# Reading the interface of a minibinder for a Paracoccus cobalamin biosynthesis protein

The target is a cobalamin biosynthesis protein from Paracoccus, or possibly one domain of it. Its site combines a largely hydrophobic helical surface, a loop with exposed backbone, and a patch rich in arginine and phenylalanine.

Target sequence: MERHTLRVVGLGLRAAATPEGVQDLFRQLQVMPPLTLAVPAFRQAHPLVAGLQAAGFRLVLIPEEMLLGVSTPTRSPRILARFGTGSLAEACAIIAAGPGARLVEPRVISADGCVTAALAQSERPVP

The binder has 64 residues, arranged as two helices with a loop at either end.

Starting sequence: NFSLFNSSKKAIKATKKYEKKQAKKYAKKAKKVLKKVGKNPGSPKGRKIIRDFLDDYDREFEIN

Backbone model:
Amino acid sequence: MERHTLRVVGLGLRAAATPEGVQDLFRQLQVMPPLTLAVPAFRQAHPLVAGLQAAGFRLVLIPEEMLLGVSTPTRSPRILARFGTGSLAEACAIIAAGPGARLVEPRVISADGCVTAALAQSERPVP
Amino acid sequence: NFSLFNSSKKAIKATKKYEKKQAKKYAKKAKKVLKKVGKNPGSPKGRKIIRDFLDDYDREFEIN
């Protein structure tokens, strides 16, 4: 049985998130397009999201209600209190990778502190 | 070849403008919160108003 690896990068964005922060995180994670990015849906209006789409990334928007209860190795107290998960980057990656997701890289933070990323992976059989 | 290079300057400008706009928006909201709570920020009603504002703030500005 042939298998495909699905890899998803989850992104956490602060208001000050920039393309430089995202580029730094892609370098840290050693990932390149084509790539699926998972972003919280409430960030849809952030101009970085349109910029990432224009750059050719496939974006998956994660509704806030789906974040509630997702177990993450990062346990940020304020994010837990606000969203019911410990990290938006980790939760988005896990949700978008789907059943059997593993968090391959836990949350990393860009040098400017304004973007976070995590890498999740799942395996699927292919006919 | 990383395709972000060609859109970077435009995206950088847009993201800095967005952050400035959000910072101004939340500074105005904070002023309104202070006026609304007035002399009683520690009352149950005052505490709820402040807590609701901080929850909004964290959504925009907290590392996530």
């Amino acid at each position: 049985m042939e298998r495909h690896t699905l890899r998803v990068v989850g992104l956490g964005l602060r208001a000050a998130a920039t393309p430089e922060g995202v580029q730094d995180l892609f370098r840290q994670l050693q990932v390149m397009p084509p790539l699926t990015l998972a972003v919280p849906a409430f960030r849809q209006a952030h101009p970085l999201v349109a910029g990432l789409q224009a750059a050719g990334f496939r974006l998956v928007l994660i509704p806030e209600e789906m974040l509630l209860g997702v177990s993450t190795p990062t346990r940020s107290p304020r994010i837990l209190a606000r969203f019911g998960t410990g990290s938006l980057a980790e939760a988005c990656a896990i949700i978008a990778a789907g059943p059997g997701a593993r968090l391959v890289e836990p949350r990393v933070i860009s040098a400017d502190g304004c973007v976070t990323a995590a890498l999740a992976q799942s395996e699927r059989p292919v006919p | 070849n990383f395709s972000l290079f060609n859109s970077s300057k435009k995206a950088i400008k847009a993201t800095k403008k967005y952050e400035k706009k959000q910072a101004k928006k939340y500074a105005k909201k904070a002023k309104k919160v202070l006026k609304k709570v007035g002399k009683n920020p520690g009352s149950p009603k005052g505490r709820k108003i402040i807590r609701d504002f901080l929850d909004d703030y964290d959504r925009e500005f907290e590392i996530n």

Nothing here is measured in an experiment: structures and binding effects alike are computational predictions. Each step alters the parent sequence, meaning the best design so far, and substitutions carry forward only when the step improves on it.

## Helix 1 and the C-terminal residue

What does Y18Q, in binder helix 1, do to the design?

Predicted binding is far weaker. The tyrosine lies against target A15, H46 and P47, whereas the glutamine variant cannot be placed reliably on the target. A flexible amide is probably a poor replacement for a broad ring beside histidine and proline.

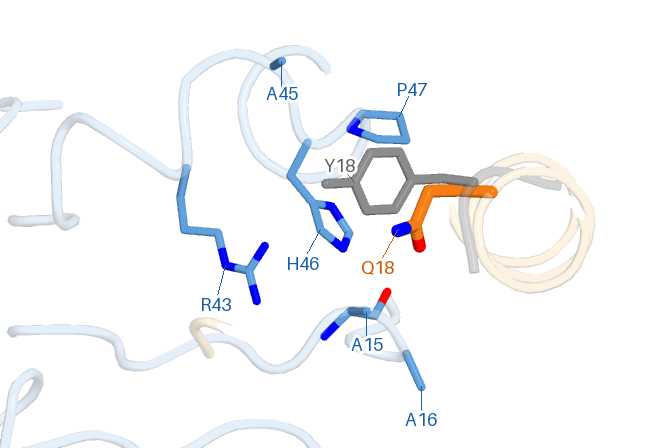
Y18Q laid onto the parent's pose near target A15, H46 and P47, with the old side chain gray, the new one orange and target residues blue. Dashes in these pictures mark polar contacts in a single prediction; some don't hold up in repeat predictions, and the text doesn't count them.

How does N64P, at the binder's C-terminus, fare?

This variant is expected to be a weaker binder, and its placement is uncertain. Binder N64 touches target G12, I79 and L88 and hydrogen-bonds to the L13 backbone, while its own backbone bonds to target S87, L88 and A89. Proline has neither a polar side chain nor a backbone NH, which may disrupt this network.

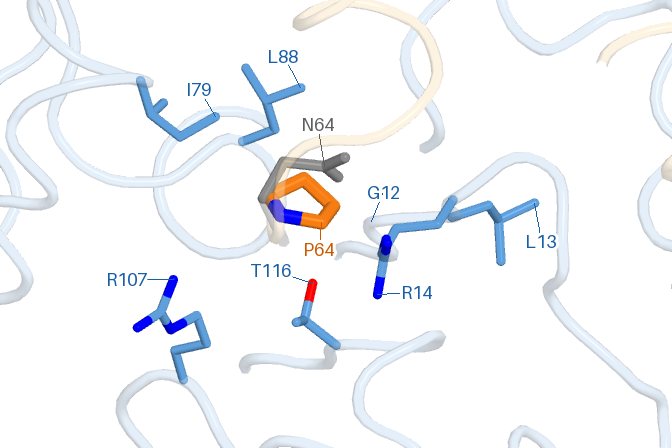
N64P with target G12, L13, I79 and L88.

What happens when Y18R puts a positive charge on helix 1?

The step leaves predicted binding far weaker. No dependable arrangement replaces the tyrosine's contacts with target A15, H46 and P47. Since arginine and glutamine both fall short, this patch seems to prefer an aromatic ring to a long polar chain.

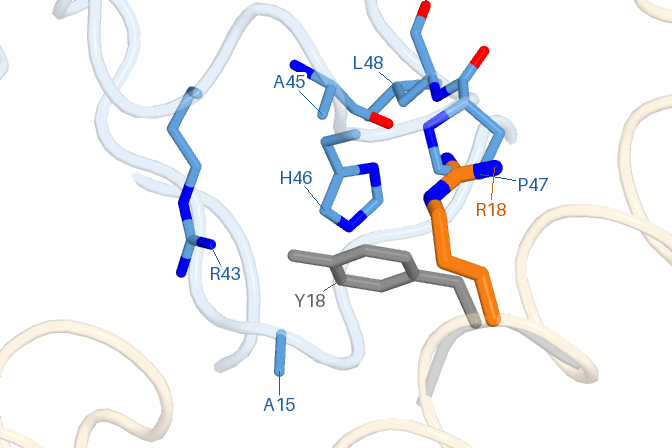
Y18R laid onto the parent's pose near target A15, H46 and P47.

What comes of enlarging a helix 1 side chain with A11Y?

Predicted binding is about the same, so the parent sequence keeps alanine. A11 only grazes target P19, while the tyrosine rests on target G51. Binder F2 and L4 gain backbone hydrogen bonds to target Q23 and binder F5 reaches target V22, but binder T15 leaves target H46. The larger ring is accommodated without a net benefit.

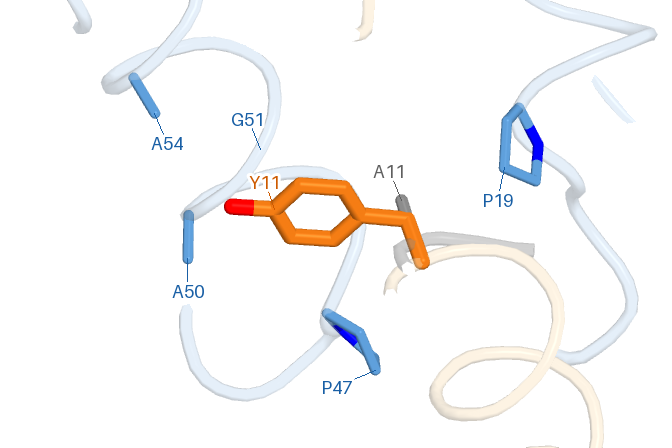
A11Y with target P19, P47 and G51.

## The end of helix 2

How does the design respond to R59M in helix 2?

It is expected to be a far weaker binder. Binder R59 lies against target F42 and F83, close to the like charge of R82. Removing that repulsion might look helpful, yet the methionine variant has no reliable bound position. Arginine's flat, charged tip may suit the neighboring aromatic rings.

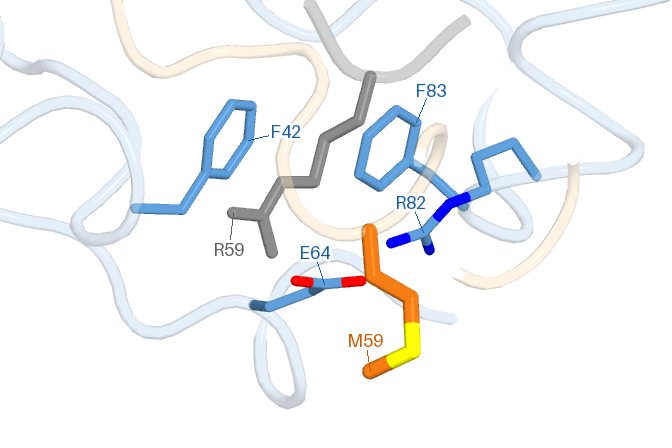
R59M laid onto the parent's pose near target F42, E64, R82 and F83.

And what of R59Q, a neutral polar choice at the same position?

Predicted binding is again far weaker, and the model cannot settle on a placement. Glutamine can form hydrogen bonds but lacks arginine's reach and charge, suggesting that polarity alone is insufficient beside target F42 and F83.

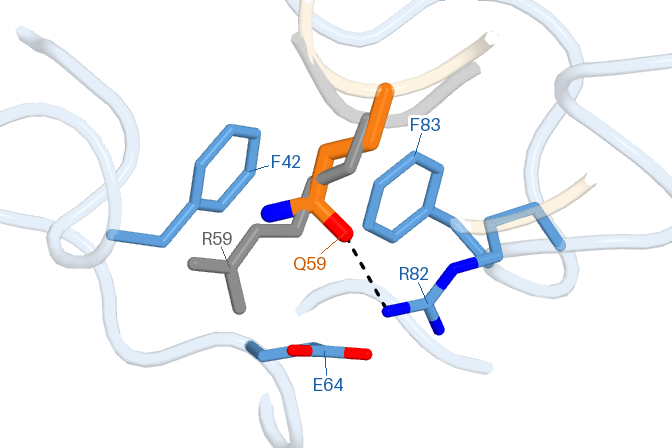
R59Q with target F42, E64, R82 and F83.

What follows from E62K, a charge reversal at the end of helix 2?

Far weaker binding is predicted. Binder E62 touches target R78 and I79 and forms a salt bridge with R78, while the lysine variant yields no trustworthy complex. A positive charge may be unwelcome among these target arginines.

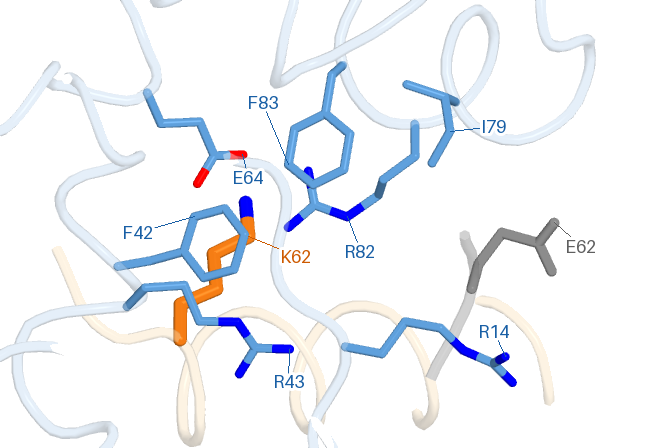
E62K laid onto the parent's pose near target R14, R43, I79 and R82.

How does the neutral substitution E62N compare with the parent sequence?

Predicted binding is far stronger, and E62N carries forward. Binder N62 gives up the glutamate's contacts and uses its backbone to hydrogen-bond with target R14, as binder F61 ceases to do. Binder I63 takes up target R78 and I79, and binder E60 rests against target A15, although binder T15 and D55 lose packing with target H46 and R82, respectively.

The salt bridge is thus dispensable, and lysine's problem is more likely its charge or length. A short neutral residue may let the tail settle more favorably.

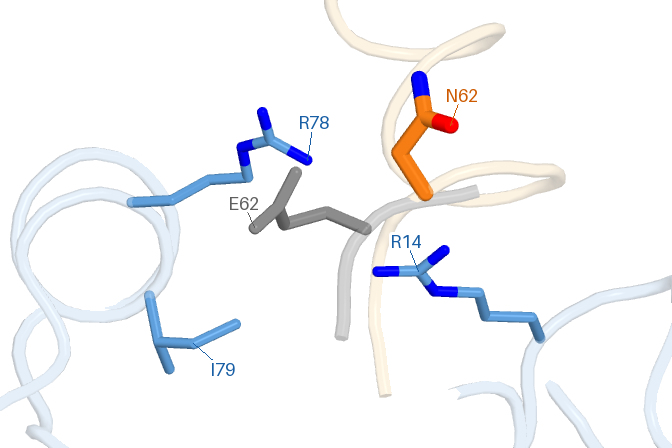
E62N with target R14, R78 and I79.

## Helix 1 and the tail

What is the joint effect of I12L in helix 1 and I63A in the tail?

The result is expected to be a stronger binder, and both substitutions enter the parent sequence. Position 12 keeps target P19 and trades E20 for T18. Position 63 releases target R78, I79 and L88, keeps F83, and gains a hydrogen bond from its backbone to R43. Elsewhere, binder F5 reaches target V22. A smaller residue may help the tail's backbone approach, but neither substitution can be credited separately.

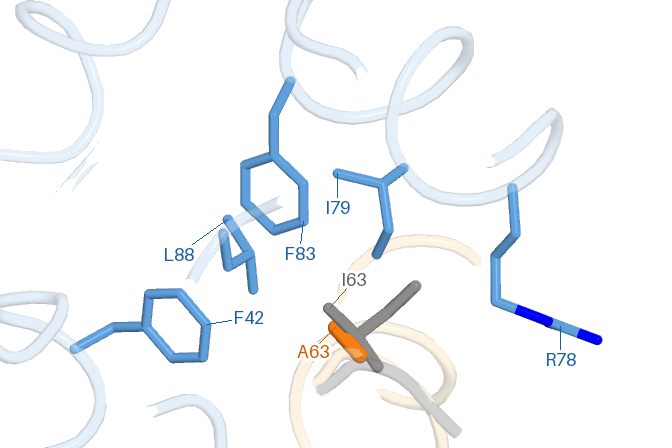
I63A with target F42, R78, I79, F83 and L88.

Where does pairing T15V in helix 1 with N64K at the C-terminus lead?

Predicted binding becomes far weaker, with no dependable placement. In the parent, binder T15 touches target P47 and L48. Binder N64 now sits among target G12, L13, R14 and T116, hydrogen-bonding with G113 and T116. This step alone cannot show which substitution is responsible.

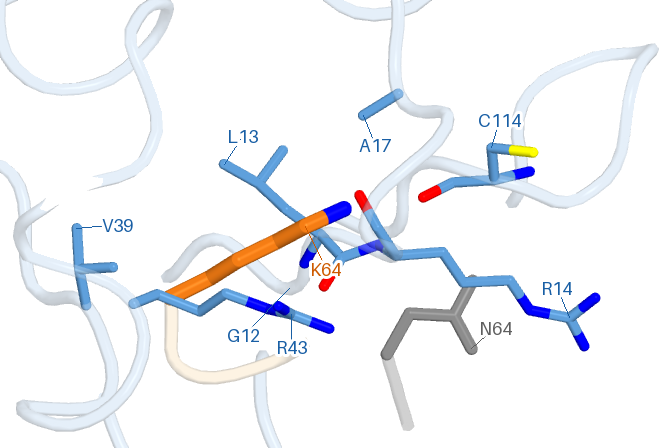
N64K laid onto the parent's pose near target G12, L13, R14 and R43.

What does T15V do by itself?

It makes predicted binding stronger and joins the parent sequence. Valine keeps target P47 and L48 and adds A16 and H46. Exchanging a hydroxyl for a methyl plausibly suits this mostly nonpolar surface. Meanwhile, the backbone hydrogen bond with target A15 passes from binder E60 to F61.

This comparison implicates N64K in the previous step, perhaps because a long, positive side chain fits poorly beside target R14.

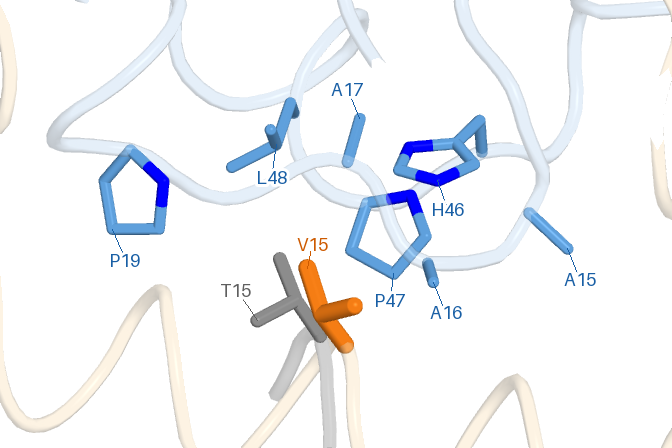
T15V with target A16, H46, P47 and L48.

## Helix 2 beside the target's loop and arginines

How does exchanging one ring for another with F61H affect helix 2?

The histidine variant is expected to be a weaker binder. It retains the backbone hydrogen bond with target A15 but loses phenylalanine's packing there. Binder V15, R59 and A63 also lose contact with target A16, F83 and F42, respectively. The larger, more hydrophobic ring may help seat the surrounding interface.

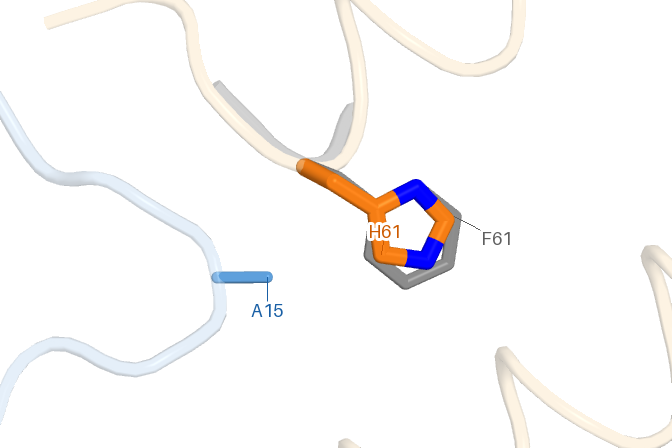
F61H with target A15.

What about E60W, one position earlier?

Predicted binding is weaker. Tryptophan preserves the hydrogen bond from the binder backbone to target R43 but cannot reproduce glutamate's salt bridge with it. That lost charge pairing is the likely cost, despite a new hydrogen bond from binder N64 to the backbone of target C114.

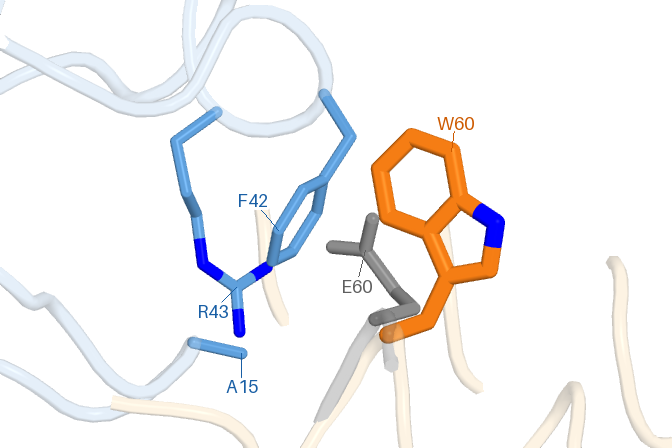
E60W with target A15, F42 and R43.

What happens when helix 2 takes D55P and R59A together?

A far weaker binder is expected, and its position on the target is unresolved. In the parent, binder D55 touches target R82. Binder R59 now contacts target F42, R82 and F83, bonds through its backbone to R43, and forms a salt bridge with target E64. Alanine cannot supply that bridge and proline may distort the helix, but their effects are not separated.

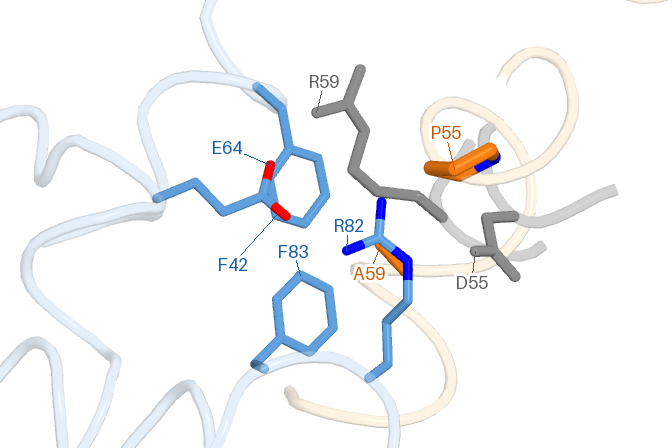
R59A and D55P laid onto the parent's pose near target F42, E64, R82 and F83.

## The terminal loops and both helices

How does F5I, in the binder's N-terminal loop, turn out?

Predicted binding is far weaker. Phenylalanine nestles among target P19, V22, L48, G51 and L52, whereas isoleucine touches only Q23. The loop rearranges: binder L4 loses its hold on target Q23, and binder F2 moves from target M32 to Q23 and F57. Hydrophobicity alone seems insufficient without the ring's shape and reach.

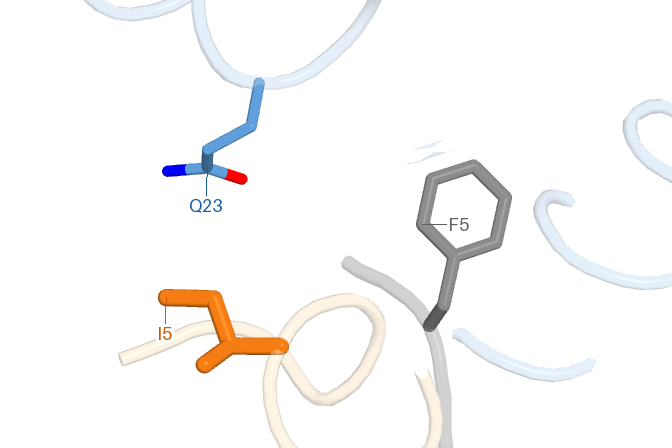
F5I with target Q23, the old binder laid onto the new pose.

What does N64H bring to the C-terminus?

Weaker binding is predicted. Histidine keeps asparagine's contacts and hydrogen bonds and adds packing against target C114 and T116. Elsewhere, binder V15 loses target P47, and binder N62 bonds to target R14 through its side chain instead of its backbone. These contacts do not clearly explain the decline.

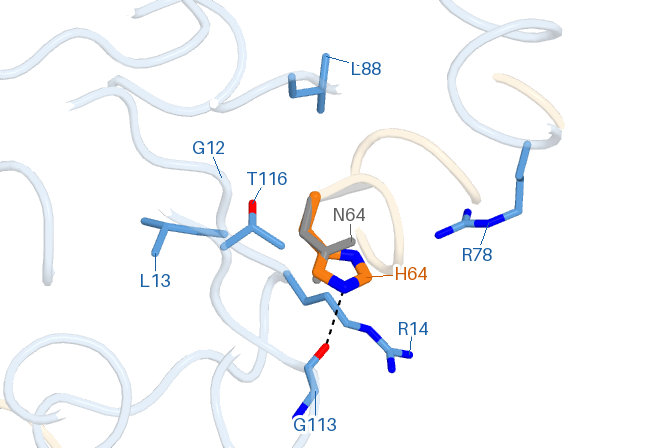
N64H with target G12, L13, R14, G113 and T116.

How do L12Y and Y18F act together on helix 1?

Predicted binding is essentially unchanged, and neither is kept. Position 12 still meets target T18 and P19, and position 18 still meets target A15, H46 and P47. The ring at position 18 appears to matter more than its hydroxyl, although the paired substitutions could mask each other's effects.

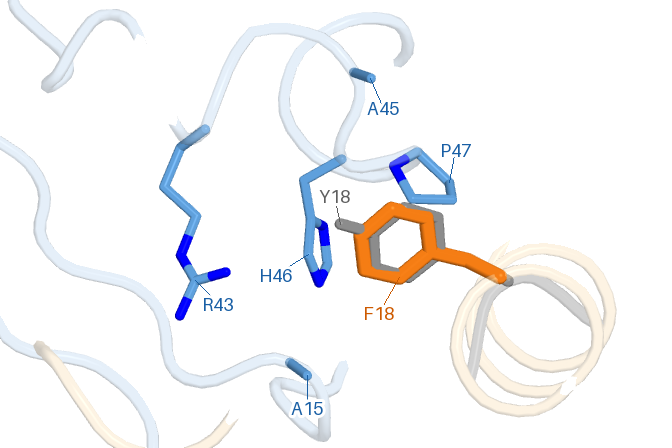
Y18F with target A15, H46 and P47.

What results from adding bulk to helix 1 with A14I?

The variant is expected to be a far weaker binder. Alanine sits against target P47, but isoleucine finds no lasting contact and the binder shifts. Binder L4 loses its hydrogen bond to target Q23, while binder L12 and V15 part from target P19 and A16, respectively. There is probably too little room for a branched side chain.

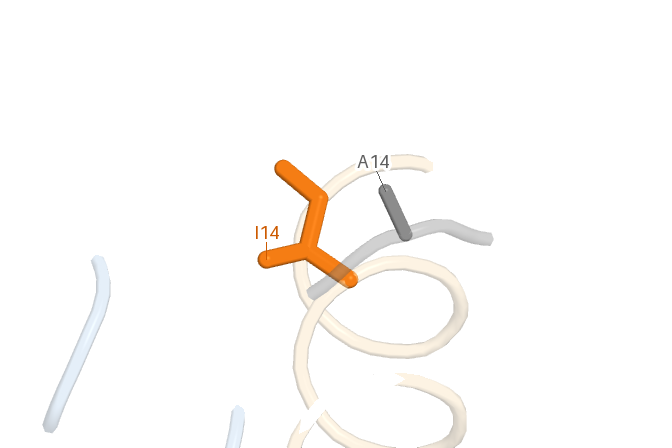
A14I with the old binder laid onto the new pose and no target residue close enough to draw.

How does R59L, a branched hydrophobic substitution in helix 2, fare?

Predicted binding is far weaker, and no reliable complex emerges. Leucine might seem suited to target F42 and F83, but it cannot pair with target E64. Together with the methionine and glutamine results, this suggests that position 59 depends on arginine's charge and shape.

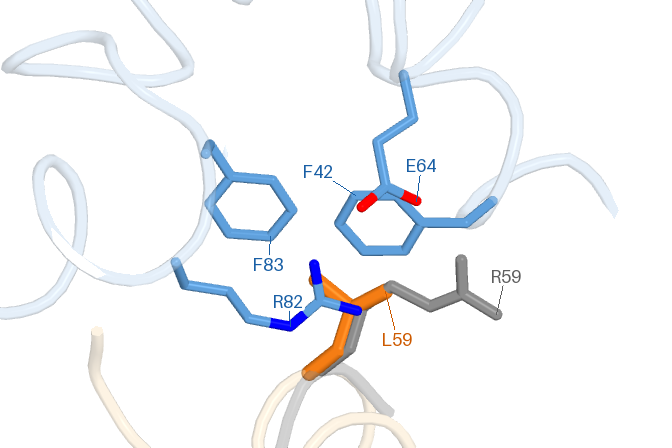
R59L laid onto the parent's pose near target F42, E64, R82 and F83.

## The whole interface

The best design carries I12L, T15V, E62N and I63A. Its predicted binding is far stronger than that of the starting design, and its interface is modelled with confidence.

Final sequence: NFSLFNSSKKALKAVKKYEKKQAKKYAKKAKKVLKKVGKNPGSPKGRKIIRDFLDDYDREFNAN

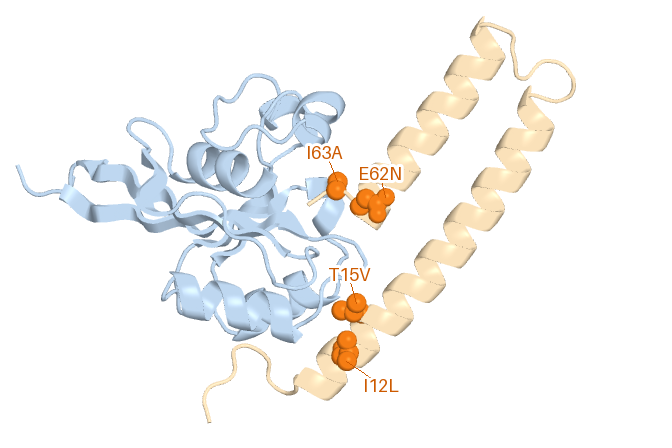
The final complex, with the target pale blue, the binder pale orange and side chains that differ from the start as orange spheres.

On the target's hydrophobic surface, the predictions favor closely matched shapes. Binder L4 and the F5 ring cover the area around target V22 and L52. Around target P47, helix 1 does best with a small alanine at 14, a nonpolar valine at 15 and an aromatic ring at 18. Binder positions 11 and 12 appear more tolerant.

At the arginine-rich patch and adjoining loop, the predictions favor binder R59 beside target F42, F83 and E64, binder E60 paired with target R43, and binder F61 against target A15. Beyond them, compact neutral residues (N62, A63 and N64) offer their backbones for hydrogen bonds, though A63 is supported only in combination with L12.

The predictions argue against isoleucine at binder position 5, bulk at 14, flexible polar side chains at 18, removing the charge at 59 or 60, histidine at 61, lysine at 62, and proline, lysine or histidine at 64.